Fitting a nanobody to a bacterial 2OG-Fe(II) oxygenase

A surface that mixes aromatic side chains with charged loops asks two things of a binder: cover the greasy parts, and give the polar groups partners worth trading water for. That is the problem at this site on a bacterial protein of the 2OG-Fe(II) oxygenase superfamily. Our binder is a nanobody, whose three variable loops are called CDR1, CDR2 and CDR3. All structures and binding outcomes here are computed, and none has been measured.

Target sequence: MNTIELEDGGTLLFDEAFLTKDLADRYFTELRDNCQWEQKLGIFGHMQPRLIASYGDAGISYRYSGMDYAALPWTAKLLEIKNKIEAVQGEYNYCLLNRYRSGSDSMGWHADDEPEMGNVIGSLSLGATRKFRIRHNETRETKTFLANHGSLIIMAGTMQQFWQHEVPKTKQVVGERINLTFRKILGDTK

Starting nanobody: QVQLVETGGGLVQPGGSLKLSCAASGSIVSFFRMGWYRQAPGKQRELVATMYRSGRTFSEDSVKGRFTISRDNAKNTVYLQMNSLKPEDTAVYYCNANRGGLFYFEYWGQGTQVTVSS

Co-folded model of the target and the binder:
Amino acid sequence: MNTIELEDGGTLLFDEAFLTKDLADRYFTELRDNCQWEQKLGIFGHMQPRLIASYGDAGISYRYSGMDYAALPWTAKLLEIKNKIEAVQGEYNYCLLNRYRSGSDSMGWHADDEPEMGNVIGSLSLGATRKFRIRHNETRETKTFLANHGSLIIMAGTMQQFWQHEVPKTKQVVGERINLTFRKILGDTK
Amino acid sequence: QVQLVETGGGLVQPGGSLKLSCAASGSIVSFFRMGWYRQAPGKQRELVATMYRSGRTFSEDSVKGRFTISRDNAKNTVYLQMNSLKPEDTAVYYCNANRGGLFYFEYWGQGTQVTVSS
Repeated sequence: MNTIELEDGGTLLFDEAFLTKDLADRYFTELRDNCQWEQKLGIFGHMQPRLIASYGDAGISYRYSGMDYAALPWTAKLLEIKNKIEAVQGEYNYCLLNRYRSGSDSMGWHADDEPEMGNVIGSLSLGATRKFRIRHNETRETKTFLANHGSLIIMAGTMQQFWQHEVPKTKQVVGERINLTFRKILGDTK
Repeated sequence: QVQLVETGGGLVQPGGSLKLSCAASGSIVSFFRMGWYRQAPGKQRELVATMYRSGRTFSEDSVKGRFTISRDNAKNTVYLQMNSLKPEDTAVYYCNANRGGLFYFEYWGQGTQVTVSS
């Protein structure tokens, strides 16, 4: 488990072996088979390049682009995972899961700097290894992590203000990846 | 429900200029990033130029010095000024945006055709 001090006050914790392979395999299978996956469609037929599912505390919803997305109630497995991550760092009431079905599913450069949310983001990776890249907004300094099966990334401090992150596409034949992103939504009805 | 509409494409001779516009249905200051991509027949869509919420811009090497991205926040519009056009710039040009955040949804326009030929 390593914590990296980032330029401009951010921190990134990386634990490449947060879960044992056996436990990670069981969580992967459970979540893959039982989450309420959906692929959001944009106007003009452009599909978002991954599946998503969202879970959280009762009454929690996430507002994005003027729309509210109600969280489903926690499952037993998601509560187990939430508690394990909170034992390391953070307090969370919401989880977005992203499912990358192949190397062509991706997440481009962005930041999670929404003011309605706490600044601690817990990110658990399951399934296929994908690159997780971070880049400073001004200096363009880039760091790459291999987000492998059962690895944990916790982003904190001012990281989302000064750094971006991405999961790039790959032409390599890879299996599915499920990422769990835990965050605290501030307020009861937002 | 974000809508992006590109205009300004057309036929132009080599060495000529075009200015593309991308009008958004809402405030563009809320987007983390807006940019232009292009897709030539039989090829994959490729990035051309990007503008971040901060105003910082980035252009791919193949168009650097010839293409300039800019914005008008009052009009909720992003522009691509294309100068010294070459036949290899022929493509459908797409406006793209994302709001960042946890969902990180990408939004795309329908595209506008740019054809550079004598």

Residues are numbered sequentially along each chain, without an antibody numbering scheme. Every edit is to the nanobody, and each round is compared with the best design so far.

Round 1. With Phe105→Ile in CDR3, predicted binding comes out stronger than for the starting design. The phenylalanine lies against the target's Lys40, Gln48, Ile52 and Tyr64. Isoleucine keeps only Gln48 and Tyr64, along with the backbone hydrogen bond to Tyr64. A smaller hydrophobic group may sit more comfortably here, though the contacts alone don't explain the gain. Ile105 is carried forward.

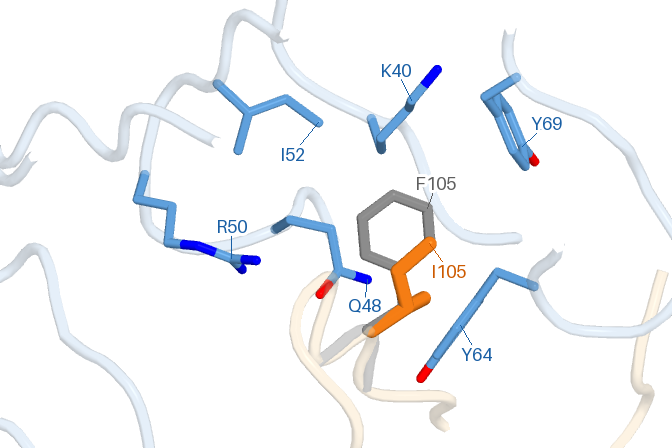
Phe105→Ile near the target's Gln48, Ile52 and Tyr64, with the old side chain gray, the new one orange and target residues blue. Only one of the repeated predictions is pictured each time, with dashes for its possible hydrogen bonds; only those that persist from model to model count as bonds in the text.

Round 2. Gly101→Lys, also in CDR3, is a large predicted regression from the best design so far. The glycine forms a backbone-to-backbone hydrogen bond with the target's Ala111, while the lysine variant has no reliable docked structure. Such a close approach between main chains may leave little room for a side chain.

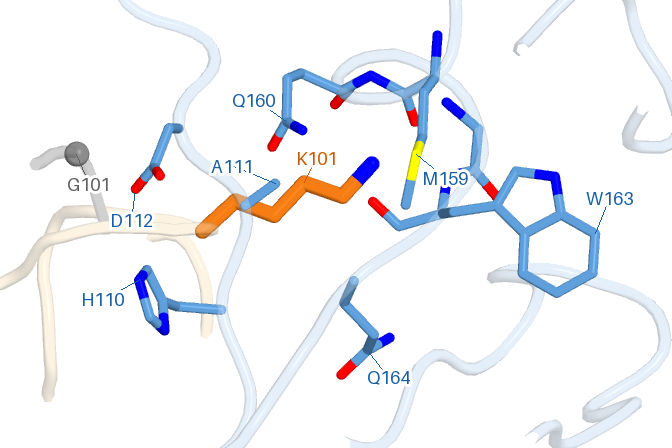
Gly101→Lys overlaid on the earlier pose, near the target's His110, Ala111 and Asp112.

Round 3. Honestly, the Tyr104→Ile mutant looks like a big step backward in predicted binding. This CDR3 tyrosine rests on the target's Met107, Gly108 and His110, and hydrogen-bonds to the Gly108 backbone, while its own backbone bonds to Arg50. With isoleucine, the nanobody cannot be placed with confidence. A branched aliphatic group is probably a poor substitute for a flat ring here.

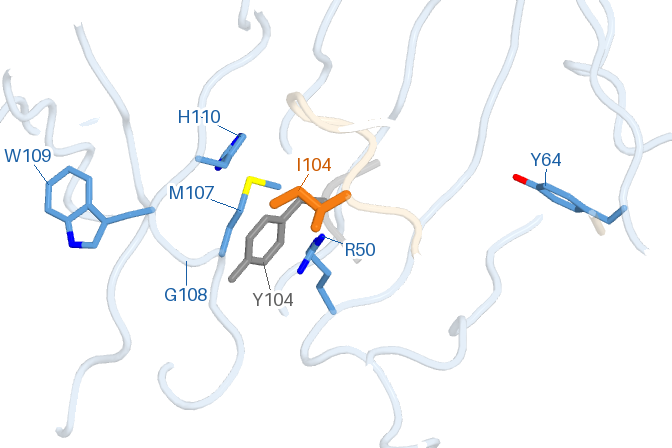
Tyr104→Ile beside the target's Met107, Gly108 and His110.

Round 4. With Tyr104→Leu, modelled binding comes out far weaker than for the best design so far. No dependable pose emerges to replace the tyrosine's contacts with the target's Met107, Gly108 and His110. Leucine branches farther from the backbone than isoleucine does, so the branch point seems less important than what both lack: a ring and a polar group.

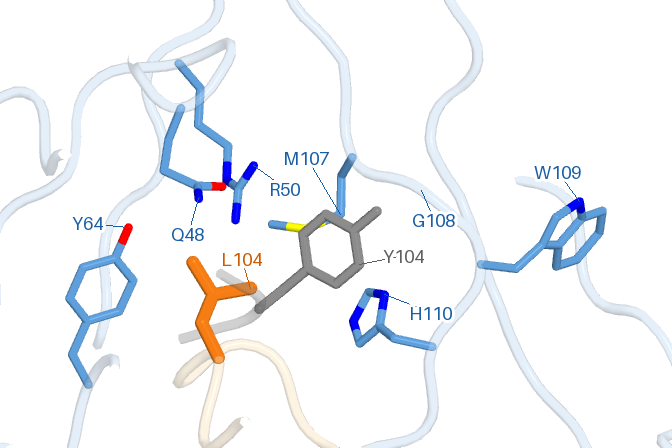
Tyr104→Leu with the target's Arg50, Met107 and His110.

Round 5. The computed verdict on Tyr52→Phe, in CDR2, is reduced binding. The tyrosine hydrogen-bonds to the target's Arg135 and leans on Gln164. Phenylalanine only grazes those two, Trp109 and Arg140, and elsewhere the nanobody's Arg99 loses its hydrogen bond to the target's Ser65. Since the edit removes just a hydroxyl, that group likely helps seat the ring among its polar neighbors.

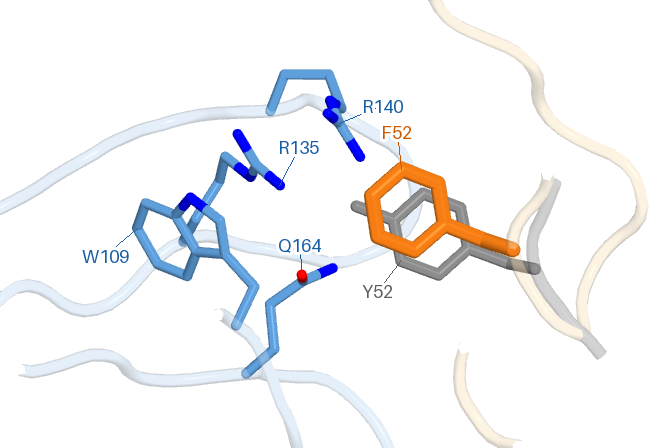
Tyr52→Phe among the target's Trp109, Arg135, Arg140 and Gln164.

Round 6. Given Gly101→Leu, predicted affinity for the target drops sharply. The glycine's backbone bond to the target's Ala111 again gives way to an uncertain placement. Leucine is neutral and fares as poorly as lysine, which points away from charge and toward crowding, or toward a backbone shape that glycine adopts most easily.

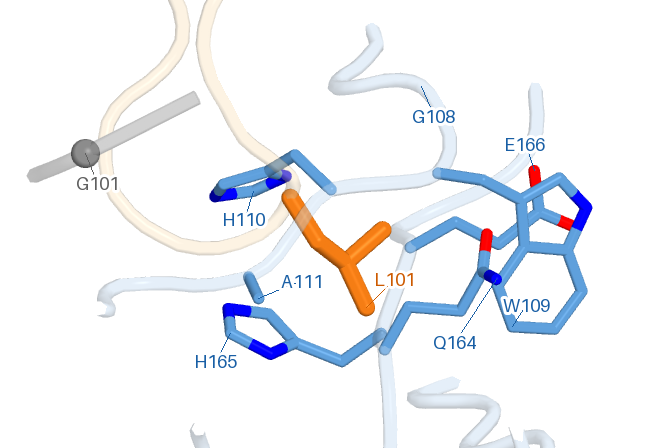
Gly101→Leu overlaid on the earlier pose, near the target's Trp109, His110 and Ala111.

Round 7. Tyr104→Ser is another large regression in the prediction, and it yields no trustworthy complex. Serine keeps a hydroxyl, but on a side chain far too short to stand in for tyrosine across the target's Met107, Gly108 and His110. Together with isoleucine and leucine, it suggests that neither polarity nor greasy bulk is enough without a ring.

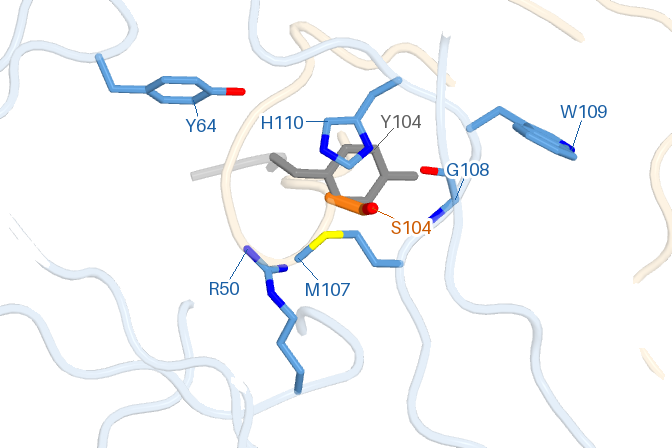
Tyr104→Ser overlaid on the earlier pose, beside the target's Met107, Gly108 and His110.

Round 8. The Phe32→Ser mutant, in CDR1, looks like an improvement in predicted binding. Phenylalanine presses against the target's His110, Ala111 and Gln164, whereas serine hydrogen-bonds to Asp113. The nanobody's Arg33 gains hydrogen bonds to the target's Gln164 and Trp109 backbone, and its Tyr52 now meets Asn137. In exchange, CDR3 loses backbone bonds from Leu102 to the target's Asp112 and Glu114, and from Phe103 to Arg50. Removing the ring plausibly lets CDR1 settle against this polar patch. Ser32 is carried forward.

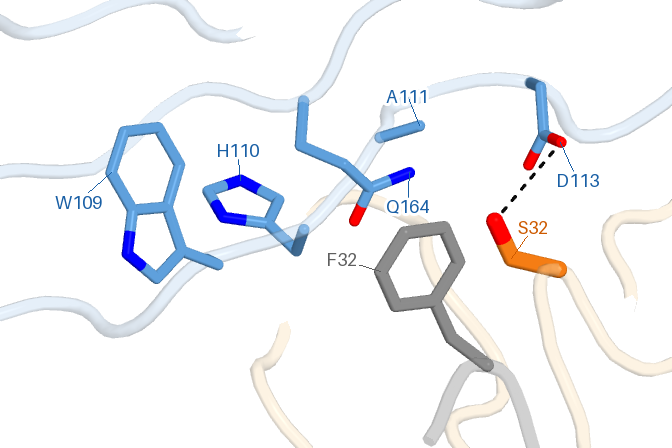
Phe32→Ser near the target's His110, Ala111, Asp113 and Gln164.

Round 9. With Thr57→Ile in CDR2, expected binding comes out about equal to that of the best design so far. Both side chains merely brush the target's Glu138, so the extra hydrophobic surface probably has nothing to cover. Thr57 stays.

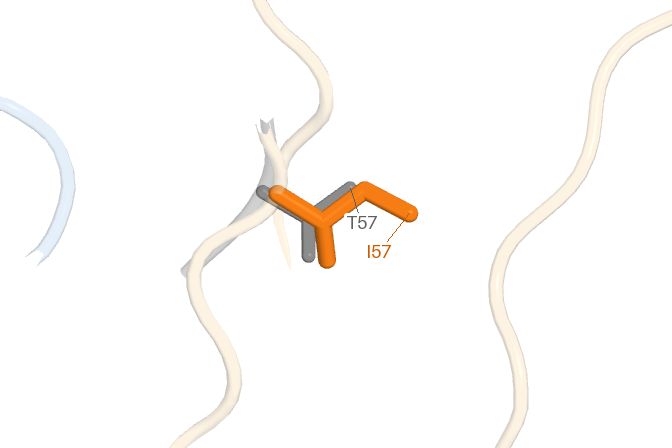
Thr57→Ile, with no target residue close enough to be drawn.

Round 10. The verdict on Phe58→Tyr is essentially unchanged predicted binding. This CDR2 phenylalanine lies against the target's Arg140, and tyrosine keeps that contact while also reaching Glu138. The hydroxyl gains no hydrogen bond to the target, so the shared ring seems to do the work. Phe58 stays.

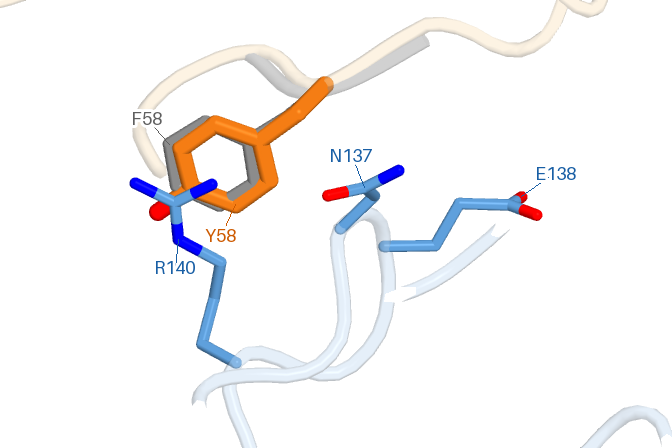
Phe58→Tyr next to the target's Asn137, Glu138 and Arg140.

Round 11. When Tyr104→His and Ile105→Leu are made together, affinity is predicted to increase. By now the tyrosine rests on the target's Gly108 and His110. Histidine instead contacts Met107 and His110 and makes a backbone hydrogen bond to Tyr64. Leucine keeps isoleucine's current packing against the target's Ile43 and Tyr64 and adds its own backbone bond to Tyr64, while the nanobody's Phe103 loses one. Histidine is flat and aromatic, which fits the idea that position 104 needs a ring, but neither edit can be credited alone. Both are carried forward.

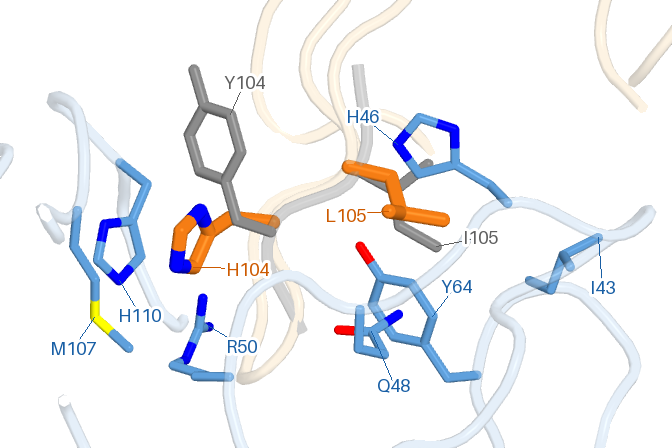
Tyr104→His and Ile105→Leu with the target's Ile43, Tyr64, Met107 and His110.

Round 12. Arg33→Val in CDR1 with Arg53→Asn in CDR2 is a large computed regression. Arg33 hydrogen-bonds to the target's Gln164 and Trp109 backbone, while valine just sits against Gln164. Arg53 grips the target's Asp113 with a salt bridge and a hydrogen bond to its backbone, while asparagine hardly reaches it.

The nanobody also shifts. Its Ser32 trades Asp113 for the target's Ala111, its Leu4 meets Ile43, and its Arg56 loses a salt bridge to Asp8 and contact with Phe162. The two long, charged side chains likely anchor the pose, though their shares cannot be separated.

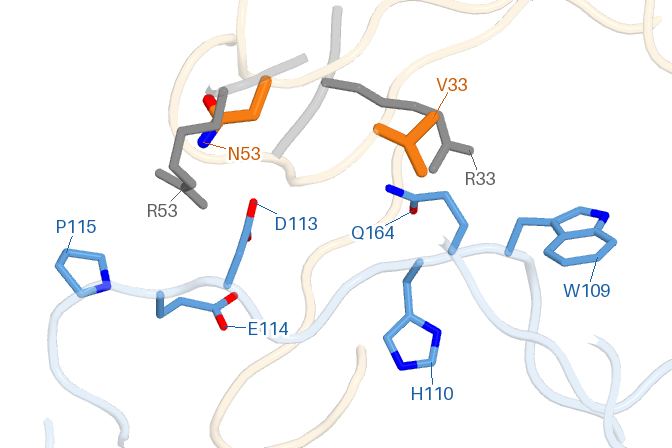
Arg33→Val and Arg53→Asn near the target's Trp109, Asp113 and Gln164.

Round 13. The Phe58→Gln mutant looks like a major step backward for predicted binding. Phenylalanine now covers the target's Glu138 and Arg140, and the glutamine variant has no convincing pose. Since tyrosine is tolerated, the likely requirement is an aromatic face, which can lie along arginine's flat, charged end better than a flexible amide can.

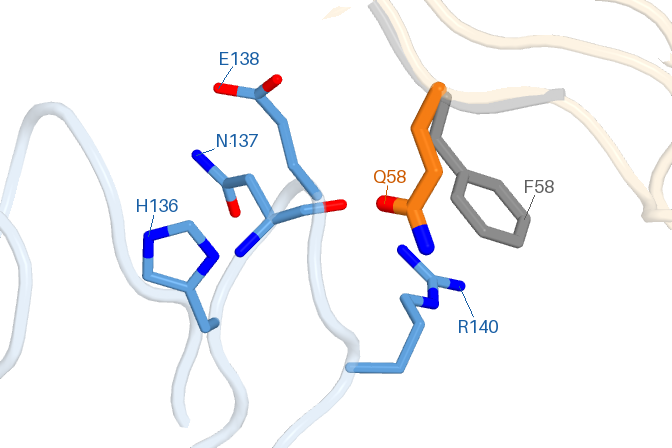
Phe58→Gln overlaid on the earlier pose, near the target's Glu138 and Arg140.

Round 14. With Ser32→Gly and Phe103→Gln, modelled binding comes out far weaker, and the docking is uncertain. Glycine removes the hydroxyl that bonds to the target's Asp113. Glutamine replaces a CDR3 ring nestled among the target's Ile52, Tyr62, Tyr64, Tyr69 and Leu96. An amide should suit that hydrophobic pocket poorly, but either edit could be responsible.

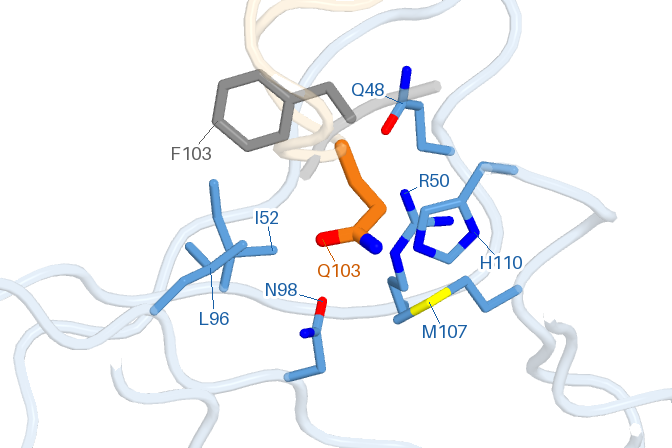
Phe103→Gln with the target's Ile52, Leu96 and Met107.

Round 15. The predicted verdict on Gly100→Asp with Phe103→Leu is greatly reduced binding, with no well-defined complex. Gly100 bonds through its backbone to the target's Tyr64, and aspartate adds bulk and charge at that close approach. Leucine stays hydrophobic but may underfill the phenylalanine's tyrosine-lined pocket. The pairing leaves both explanations open.

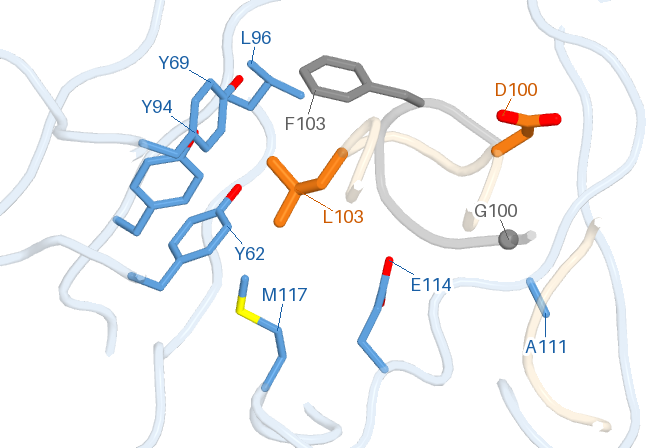
Gly100→Asp and Phe103→Leu near the target's Tyr62, Tyr69, Leu96 and Glu114.

Round 16. With Tyr52→Trp and Ser54→Lys in CDR2, affinity is expected to fall steeply. Tyr52 now touches the target's Asn137 and hydrogen-bonds to Arg140, while Ser54 skims Gln161 and Phe162. The variant cannot be positioned reliably. Tryptophan lacks the hydroxyl, as phenylalanine did, and is bulkier, but the long, charged lysine could also be at fault.

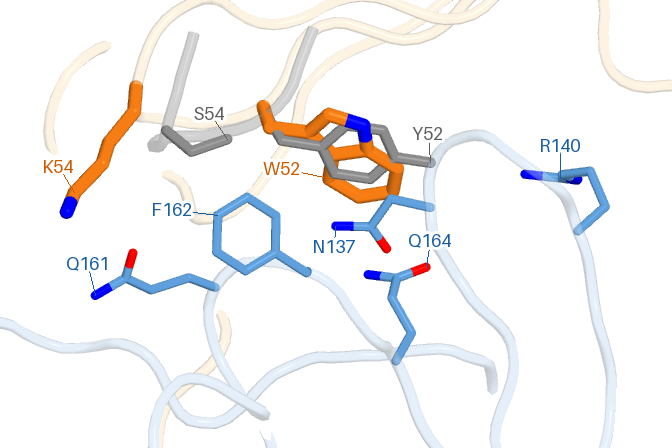
Tyr52→Trp and Ser54→Lys among the target's Asn137, Arg140, Gln161 and Phe162.

Round 17. Ser54→Val shows no real predicted change from the best design so far. Valine makes fuller contact with the target's Gln161 and Phe162 than serine does, yet earns nothing for it. This spot appears to accept a small side chain, polar or not. Ser54 stays.

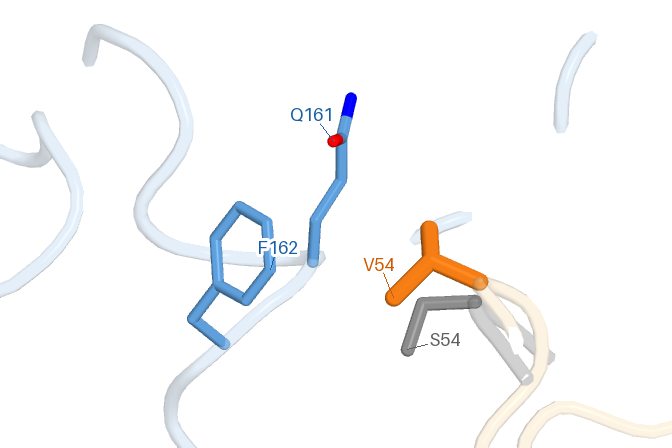
Ser54→Val beside the target's Gln161 and Phe162.

Round 18. The CDR3 mutant with Arg99→Gln and Phe103→Pro looks like a long step backward in computed binding, and no credible pose is found. Glutamine shortens and neutralizes a side chain that lies along the target's Tyr64 and Ser65. Proline takes the aromatic ring out of its pocket and constrains the loop's backbone. Either change might unseat CDR3.

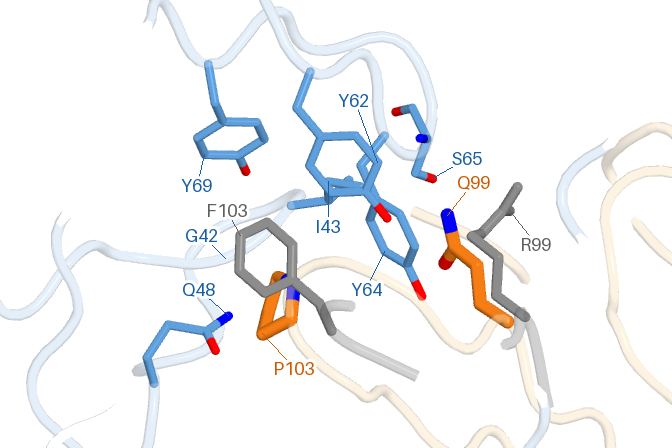
Arg99→Gln and Phe103→Pro overlaid on the earlier pose, near the target's Tyr62, Tyr64, Ser65 and Tyr69.

The best design overall comes from round 11. It differs from the start by Phe32→Ser, Tyr104→His and Phe105→Leu, has a confidently modelled interface, and is predicted to bind far better.

Final nanobody: QVQLVETGGGLVQPGGSLKLSCAASGSIVSFSRMGWYRQAPGKQRELVATMYRSGRTFSEDSVKGRFTISRDNAKNTVYLQMNSLKPEDTAVYYCNANRGGLFHLEYWGQGTQVTVSS

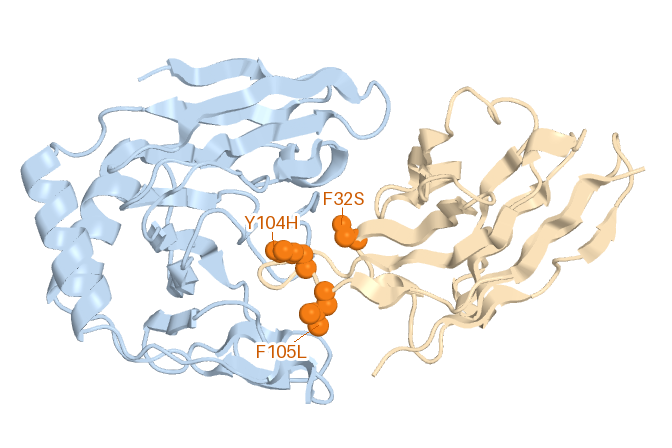
The final complex, with the target pale blue, the nanobody pale orange and the side chains that differ from the start as orange spheres.

So what does this target want? In CDR3, the predictions favor glycine at 101 against the target's Ala111, an aromatic ring at 104 beside His110, and a medium aliphatic side chain at 105 against Ile43 and Tyr64. The nanobody's Leu102 and Phe103 fill the hydrophobic area around the target's Tyr62 and Leu96, with Arg99 and Gly100 along Tyr64. These look worth keeping, although Leu102 is never edited and the other three change only in pairs.

In CDR1 and CDR2, the predictions favor a small polar serine at 32 facing the target's Asp113, tyrosine with its hydroxyl at 52, and an aromatic ring at 58 against Arg140. They also favor keeping the arginines at 33 and 53, tested only together, which reach the target's Gln164 and Asp113. They argue against bulk at 101, non-aromatic side chains at 104 or 58, and stripping away those polar anchors. Extra hydrophobic surface at 54 or 57 brings no predicted benefit.